# A nanobody against putative nuclease p44

A tryptophan, the only one in the target sequence, lies on a strand in the middle of this binding site, with a lysine just before it and glutamate-bearing helices on either side. The target is putative nuclease p44 from Clostridia, possibly a single domain of it, and the binder is a 114-residue nanobody. All structures and binding effects described here were inferred by computation, and none was observed in an experiment.

Target sequence: MREKVIEQKLRIEVKAKGGLALKFTSPGMAGVPDRIVLTSDGRVYFVELKAPGKHLSPRQVKISCLLEKLGHKVWVIDCLEKVEEFVDEIYSP

Starting nanobody: QVQLVESGGGLVQVGGSLRLSCVVSGSGFSLADHGWYRQAPGKRREMVADITDTGIITYAGSVKGRFTISRDNAKKTSYLQMNNVKPEDTGVYYCRLRLSRDYWGQGTQVTVSS

Predicted complex (target, then binder):
Amino acid sequence: MREKVIEQKLRIEVKAKGGLALKFTSPGMAGVPDRIVLTSDGRVYFVELKAPGKHLSPRQVKISCLLEKLGHKVWVIDCLEKVEEFVDEIYSP
Amino acid sequence: QVQLVESGGGLVQVGGSLRLSCVVSGSGFSLADHGWYRQAPGKRREMVADITDTGIITYAGSVKGRFTISRDNAKKTSYLQMNNVKPEDTGVYYCRLRLSRDYWGQGTQVTVSS
């Protein structure tokens, strides 16, 4: 399964809930999560998408640790089931 | 709804071993960071061990080399292996699951006797 299929499902399911799943870049910092998910009630989630069997690079690990210290979980999603679980979790009452 | 149930606590002799389990019901186990915390009488709850959804592990200095955290996504279970226990390890042990918010178990008592 390719990462693009996982990305497409994330984008569609978030949009169906009234949110946006956007590409996230930081020109001055490599290794930031590649997606940011915005909800209609003002919440923000950092998401790293991976094809099955792919792992975070050393740079991505370092940035994930930095974001964790700042109170921001980096959600790693590597299959369609995890997309569904992520959307269910962030939109649960 | 996410719920956590700890088990495996009890009495253990100094230098002995004990394994705690935390079974999680609900969705999102494999997406979560998992942790074990403990609280001794009259003290604040402190982090013991943490394992991220990608397998990055952190231990409190007081338990490093003696305790091992692990997770089994298929069983929706987090484990804390406690080896070479000391009297200061006595307390109530709580599992923590971090998703969009923190979820906590009700705790399991560990008592280290000489």
């Amino acid at each position: 399964m390719r990462e693009k299929v996982i990305e497409q499902k994330l984008r569609i399911e978030v949009k169906a809930k009234g949110g946006l799943a956007l590409k996230f870049t930081s020109p001055g910092m490599a290794g930031v999560p590649d997606r940011i998910v915005l909800t209609s009630d003002g919440r923000v989630y950092f998401v790293e998408l991976k094809a099955p069997g792919k792992h975070l690079s050393p740079r991505q690990v370092k940035i994930s640790c930095l974001l964790e210290k700042l109170g921001h979980k980096v959600w790693v999603i590597d299959c369609l089931e995890k997309v569904e679980e992520f959307v269910d979790e962030i939109y649960s009452p | 709804q996410v719920q956590l149930v700890e088990s495996g606590g009890g009495l253990v002799q100094v230098g002995g071993s004990l394994r705690l389990s935390c079974v999680v019901s609900g969705s999102g186990f494999s997406l979560a960071d998992h942790g074990w915390y403990r609280q001794a009488p009259g003290k604040r709850r402190e982090m013991v061990a943490d394992i991220t959804d990608t397998g990055i592990i952190t231990y409190a200095g007081s338990v490093k080399g003696r305790f091992t955290i692990s997770r089994d996504n298929a069983k929706k279970t987090s484990y804390l292996q406690m080896n070479n226990v000391k009297p200061e390890d006595t307390g109530v042990y709580y599992c923590r699951l971090r998703l969009s918010r923190d979820y906590w178990g009700q705790g399991t008592q560990v008592t280290v006797s000489s």

Residues are numbered sequentially along each chain, not by an antibody scheme. In the starting model, binder L31 in CDR1 lay against target W75, K82, E85 and F86, and its backbone hydrogen-bonded to target K73. That lysine also formed salt bridges with binder D33 and D53. CDR2 covered a nonpolar patch made of target L56, V61, C65 and V76, while CDR3 reached target E68 on one side and E89 on the other.

Each variant carried one replacement and was compared with the template, meaning the best design up to that point.

## R98D

Binder R98, in CDR3, formed a salt bridge with target E68 and a hydrogen bond to the backbone of G71. Changing it to aspartate made the predicted hold on the target much looser, and the starting design remained the template. The variant could not be placed on the target with confidence. Charge reversal probably both removed the attraction to E68 and put repulsion in its place.

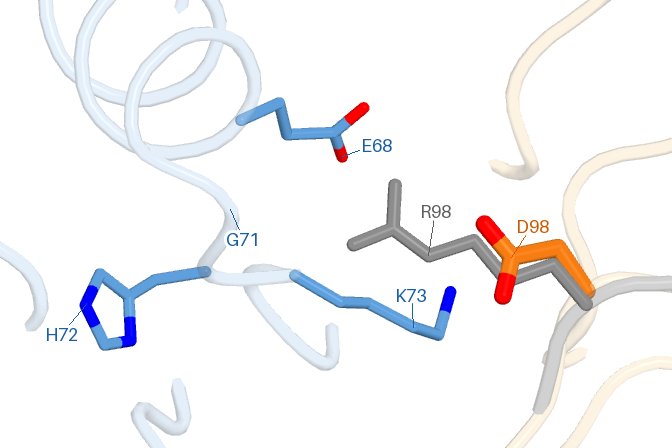
Binder replacement R98D beside target E68, G71, H72 and K73, with the old side chain in gray, the new one in orange and target residues in blue. Only one of the repeated predictions is pictured each time, with dashes for its possible hydrogen bonds; a bond that most other predictions lack is treated as absent in the text.

## G28E

Binder G28, in CDR1, only grazed target E85. With glutamate here, predicted engagement waned sharply, and the replacement was dropped. No reliable binding arrangement emerged. A new carboxylate would be unwelcome beside this acidic helix, although the loop may also have needed the backbone freedom of glycine.

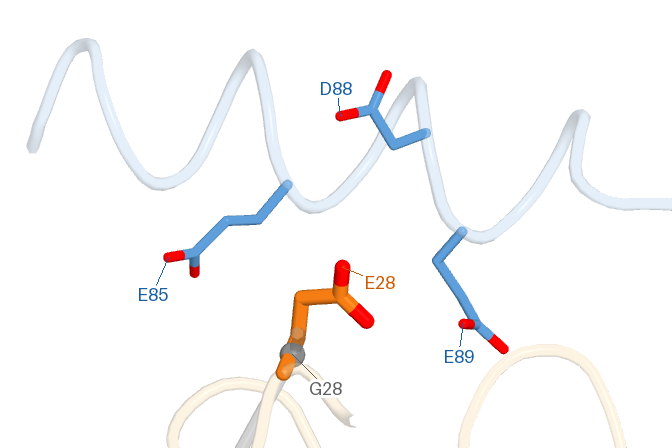
Binder G28E with target E85, D88 and E89.

## R101W

Binder R101, in CDR3, made only marginal contact with target E89. Tryptophan in its place yielded a much looser binder in the prediction, so arginine stayed. The model settled on no dependable complex. So light a contact hardly explains the loss, but the positive charge may have helped near an acidic surface, or the rigid ring may have been hard to accommodate.

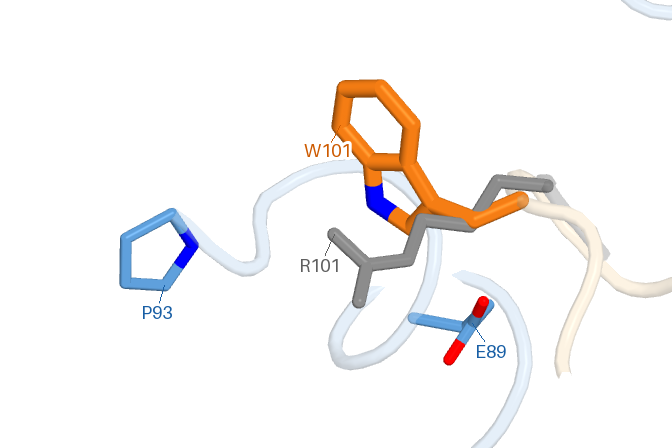
Binder R101W with target E89 and P93.

## L99Y

Binder L99, in CDR3, rested against target W75 and E89. With tyrosine there, the nanobody was predicted to hold the target far less firmly, and the template was unchanged. Its position on the target became uncertain. The space beside W75 may have suited a branched aliphatic group better than a longer, flat ring.

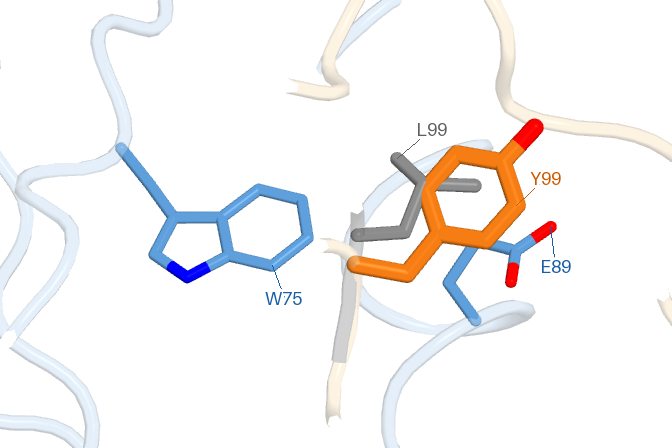
Binder L99Y with target W75 and E89.

## L99W

The same leucine, lying against target W75 and E89, was next replaced by tryptophan. This variant was a much weaker predicted binder than the template and was set aside. It too lacked a trustworthy bound structure. The shared result for both aromatics suggested a limit of size or shape that extra hydrophobic surface could not overcome.

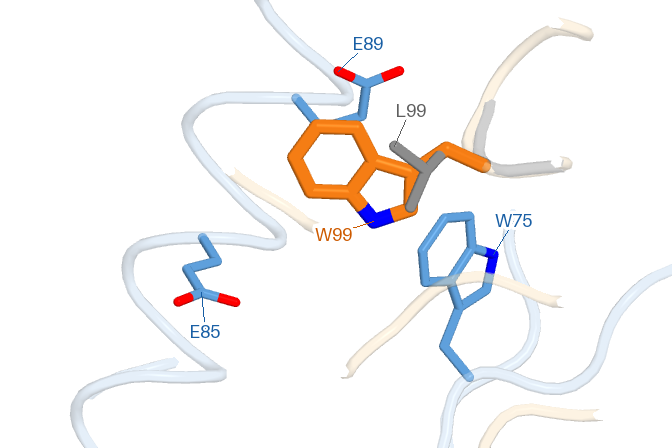
Binder L99W with target W75, E85 and E89.

## R98I

Isoleucine replaced binder R98, the partner of target E68 and the G71 backbone. The calculation indicated that binding was likely to be poorer, and arginine was retained. I98 merely brushed target K73. A short hydrocarbon side chain can supply neither a salt bridge nor a hydrogen bond, which probably accounted for the decline.

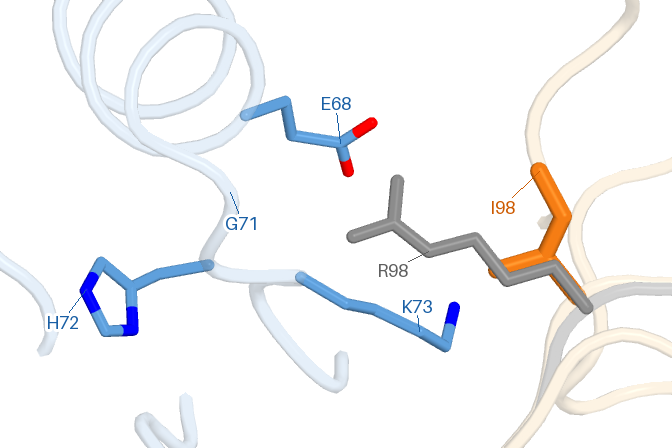
Binder R98I with target E68, G71, H72 and K73.

## R98Q

Glutamine offered a neutral, polar alternative to the arginine that bridged binder position 98 to target E68 and G71. The computed effect was a looser hold, leaving the template as it was. Q98 made no persistent contact with the target. The series pointed to a need for arginine's reach and positive charge: neutral residues cost predicted binding, and an acidic one cost more.

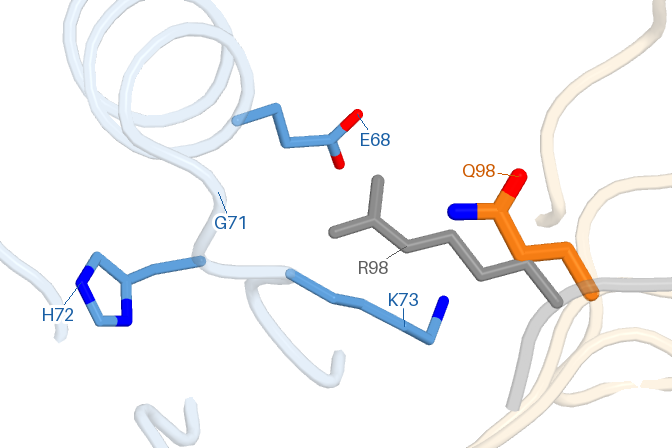
Binder R98Q with target E68, G71, H72 and K73.

## T54I

Binder T54, in CDR2, sat against target L56 and V76. With isoleucine here, predicted engagement intensified, and T54I became the template. I54 lay against V76, although the L56 contact was absent from this model. The gain therefore seemed to come from the character of the side chain, with hydrocarbon replacing a hydroxyl that is costly to bury on a nonpolar patch.

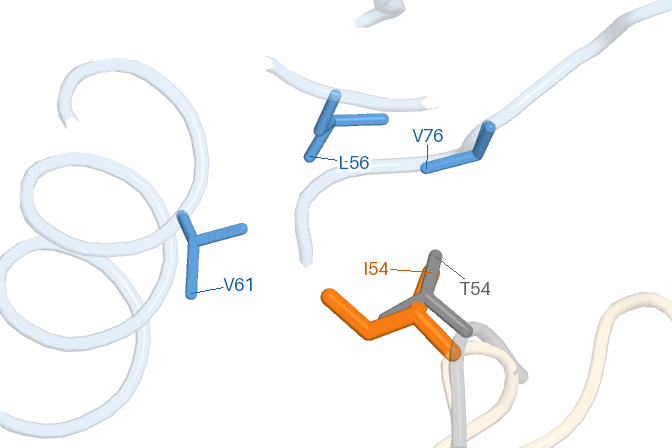
Binder T54I with target L56, V61 and V76.

## I54L

Binder I54, now resting on target V76, was exchanged for its isomer leucine. This yielded a binder computed to be about equivalent to the template, which kept isoleucine. L54 reached both L56 and V76. Neighbouring binder D53 gained a hydrogen bond to the V76 backbone but also came close to the like charge of target E68, and these effects may have offset each other.

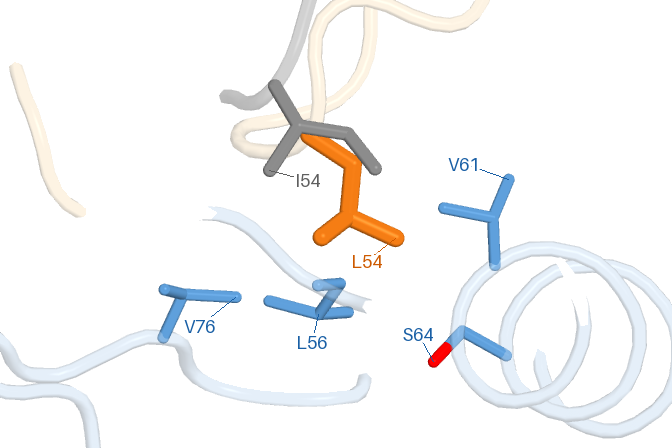
Binder I54L with target L56, V61, S64 and V76.

## I54V

Valine shortened binder I54, the residue against target V76, by one carbon. The nanobody was expected to hold the target about as firmly, and isoleucine again stayed. V54 contacted L56 and V76, and binder D53 bonded to the V76 backbone, while binder R101 lost a hydrogen bond it had made in the template to the backbone of target S92. Valine is nearly the shape of threonine, so its matching isoleucine suggested that nonpolar character mattered more here than size.

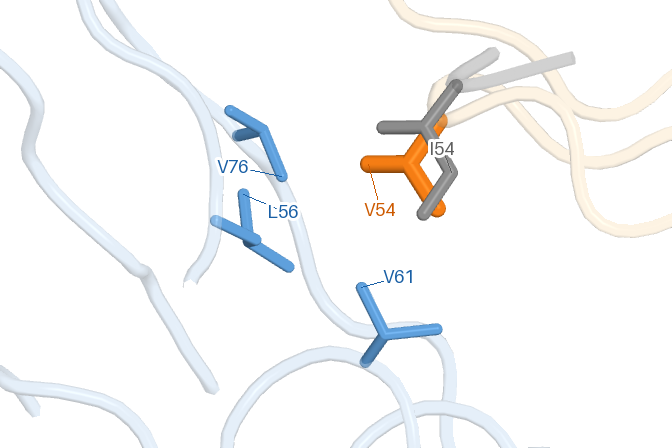
Binder I54V with target L56, V61 and V76.

## Y103H

Binder Y103, in CDR3, hydrogen-bonded to target E89 and leaned against its side chain. The histidine variant was a weaker predicted binder and was not carried forward. H103 made only glancing contact with E89. Histidine can donate a hydrogen bond, but its shorter side chain probably could not span the distance covered by tyrosine.

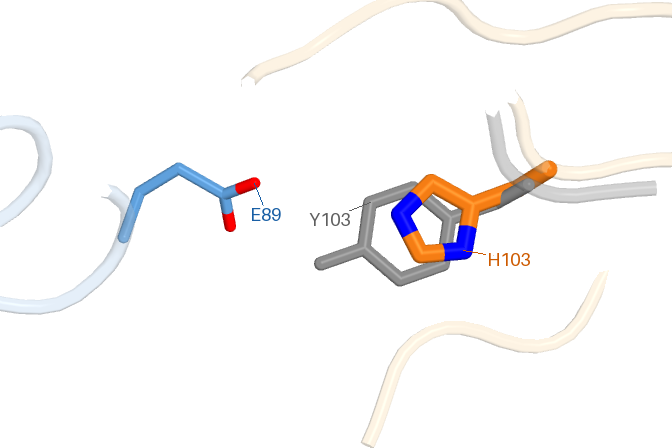
Binder Y103H with target E89.

## S100G

Binder S100, in CDR3, hydrogen-bonded to target E89 through both backbone and side chain, and also nestled against E89 and I90. With glycine, the model indicated that binding would be poorer, so serine remained. Only the backbone bond survived. Losing the hydroxyl and its close fit was the likely cause, perhaps compounded by a more flexible loop.

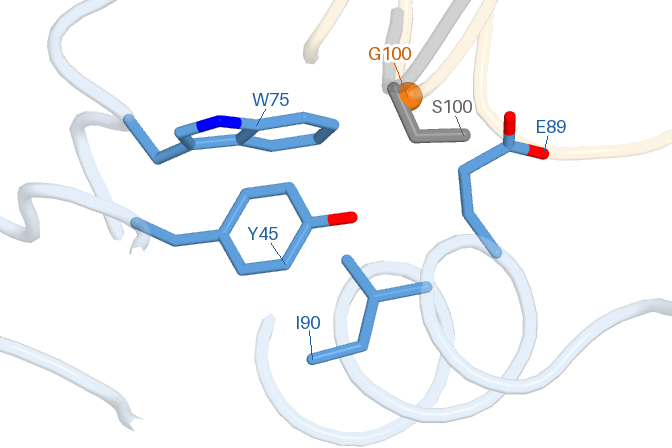
Binder S100G with target Y45, W75, E89 and I90.

## D53S

Binder D53, in CDR2, formed a salt bridge with target K73. Changing it to serine tightened the predicted hold, and the template now carried T54I+D53S. S53 kept the link to K73 as a hydrogen bond. The lysine already had a charged partner in binder D33, so a second carboxylate may have added little while being costly to strip of water and unfavourable near target E68.

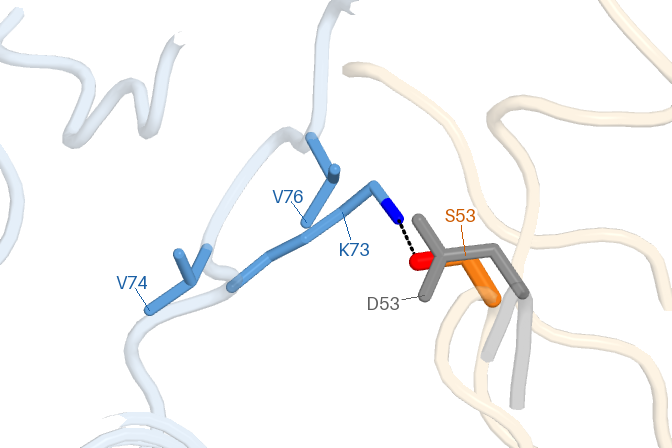
Binder D53S with target K73, V74 and V76.

## Y103L

Leucine replaced binder Y103, which still bonded to and lay against target E89. Predicted engagement waned, and the template kept tyrosine. L103 found no lasting target contact. In addition, binder S100 came away from target I90, and binder R101 lost a hydrogen bond to target S92. As with histidine, the shorter residue seemed unable to reach E89 properly, and here the neighbouring CDR3 contacts suffered too.

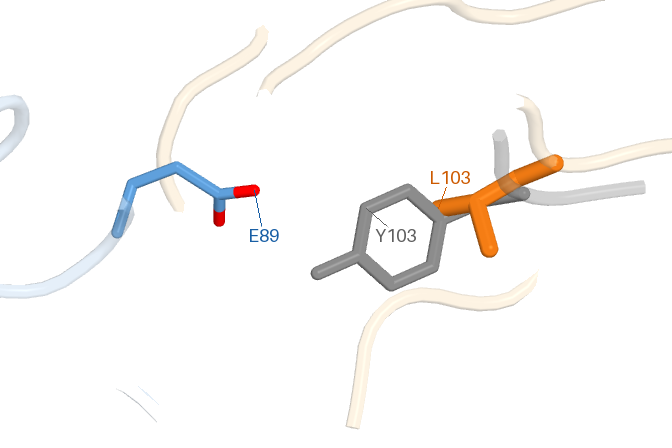
Binder Y103L with target E89.

## D33W

Binder D33, in CDR1, formed a salt bridge with target K73 but also lay near the like-charged E68. Tryptophan here yielded a far looser binder in the prediction and was discarded. W33 settled against E68, and the salt bridge was gone. CDR3 also lost the bonds from R98 to the target G71 backbone and from R101 to target S92, along with the contact of S100 with target I90. The bulky ring probably disturbed the seating of the binder as well as removing a useful charge.

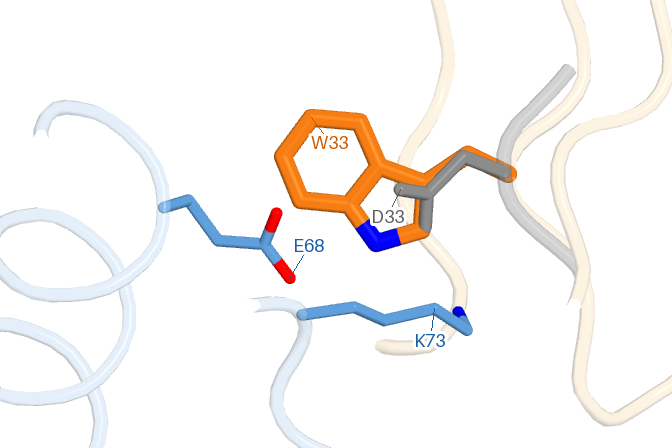
Binder D33W with target E68 and K73.

## S27N

Binder S27, in CDR1, lay against target E85 in the current template. With asparagine, the nanobody held the target about as firmly in the model, and serine was kept. N27 made the same contact with E85. The position appeared to accept either small polar side chain.

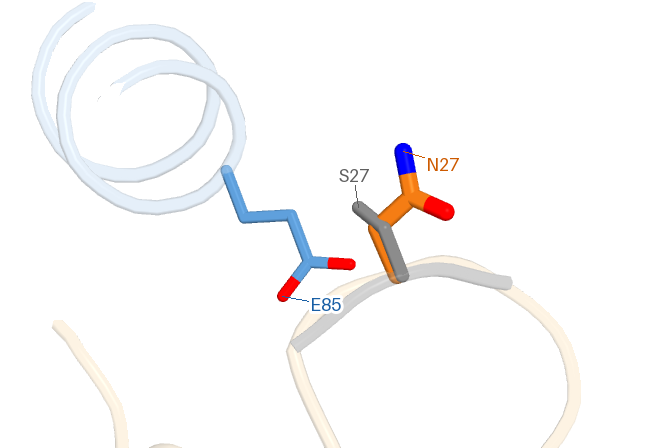
Binder S27N with target E85.

## A32V

Binder A32, in CDR1, was only just in contact with target K73. The valine variant was predicted to be a much weaker binder, so alanine stayed. V32 touched K73 just as lightly, and that contact did not explain the result. The losses lay elsewhere, between binder S27 and target E85, binder R101 and target S92, and binder Y103 and target E89. A branched residue between L31 and D33 may have distorted the loop and shifted the binder.

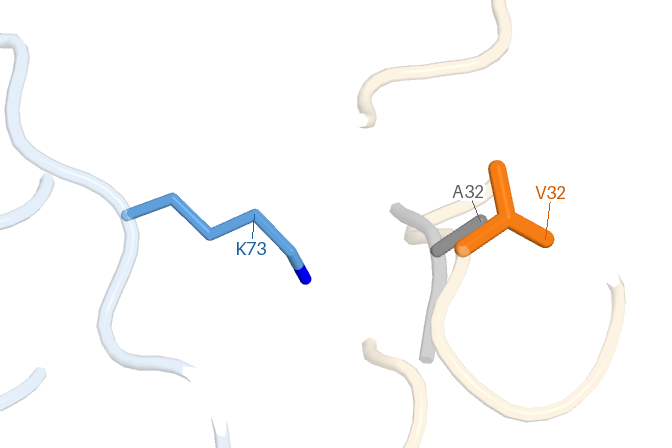
Binder A32V with target K73.

## D33Q

Glutamine removed the charge of binder D33, which paired with target K73 and sat close to E68. Binding was predicted to be far poorer, and the template stood. Q33 only skimmed E68 and K73. Because this modest, neutral residue also incurred a large loss, bulk alone could not explain the results at this position. The salt bridge apparently outweighed any repulsion from E68.

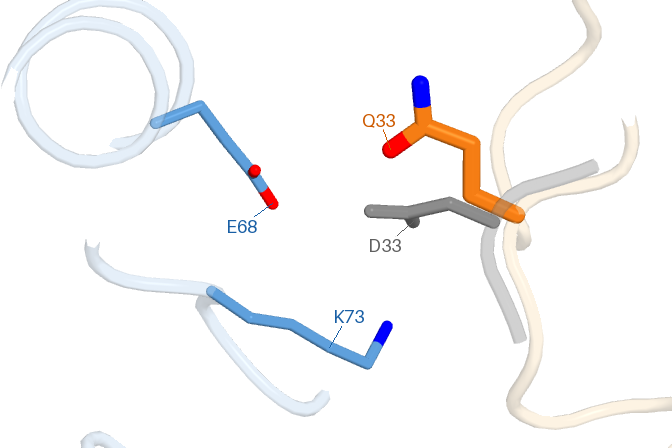
Binder D33Q with target E68 and K73.

## I54E

Binder I54, which touched both target L56 and V76 in the current template, was replaced by glutamate. The computed hold was looser, and isoleucine remained. E54 still lay against both residues. Binder I56 shifted from target C65 to V61, while binder S27 and S100 lost contact with target E85 and I90, respectively. Burying a carboxylate on a nonpolar patch was the likely cost, consistent with the preference for isoleucine, leucine or valine over threonine.

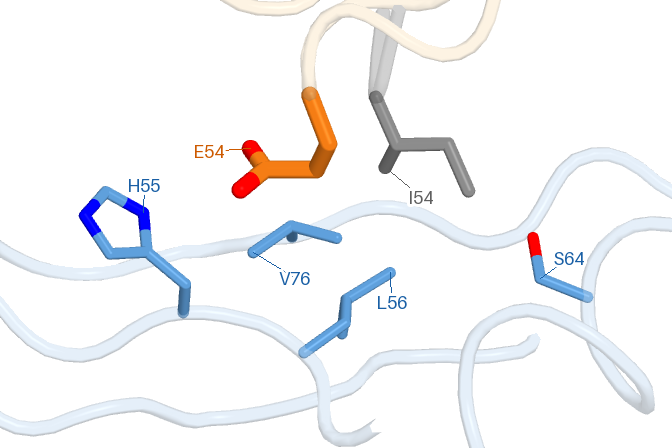
Binder I54E with target H55, L56, S64 and V76.

## The final design

The best design was T54I+D53S, with both replacements side by side in CDR2. It was predicted to bind far better than the starting nanobody, although confidence in the modelled interface was only moderate.

Final nanobody: QVQLVESGGGLVQVGGSLRLSCVVSGSGFSLADHGWYRQAPGKRREMVADITSIGIITYAGSVKGRFTISRDNAKKTSYLQMNNVKPEDTGVYYCRLRLSRDYWGQGTQVTVSS

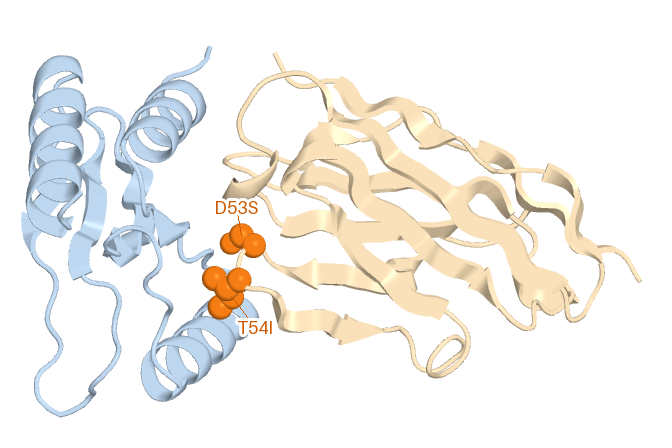
The whole final complex, with the target in pale blue, the binder in pale orange and the side chains that differ from the start as orange spheres.

## What this target wants from a binder

The predictions favored aliphatic side chains on the target's nonpolar surfaces. Binder position 54 did comparably well with isoleucine, leucine or valine against target L56 and V76, and less well with threonine or glutamate. Beside target W75, position 99 favored leucine over large aromatics. Binder L31 on W75 and F86, and I56 on C65, fitted the same pattern but were never varied.

Charge was favored in specific places. Target E68 called for arginine at binder position 98. Target K73 was best served by aspartate at 33 together with a neutral hydrogen-bonding serine at 53, so a salt bridge was not automatically worth keeping. Target E89 favored the hydroxyls of binder S100 and Y103, with binder R101 alongside, bonding to S92 and P93 at the end of the target chain.

The predictions argued against adding acidic residues opposite target E68 or E85, removing the charge at binder position 33 or 98, and shortening the side chains that reached E89. They also disfavored the bulkier replacements tried at binder G28, A32 and R101, where light contact with the target did not mean freedom to change.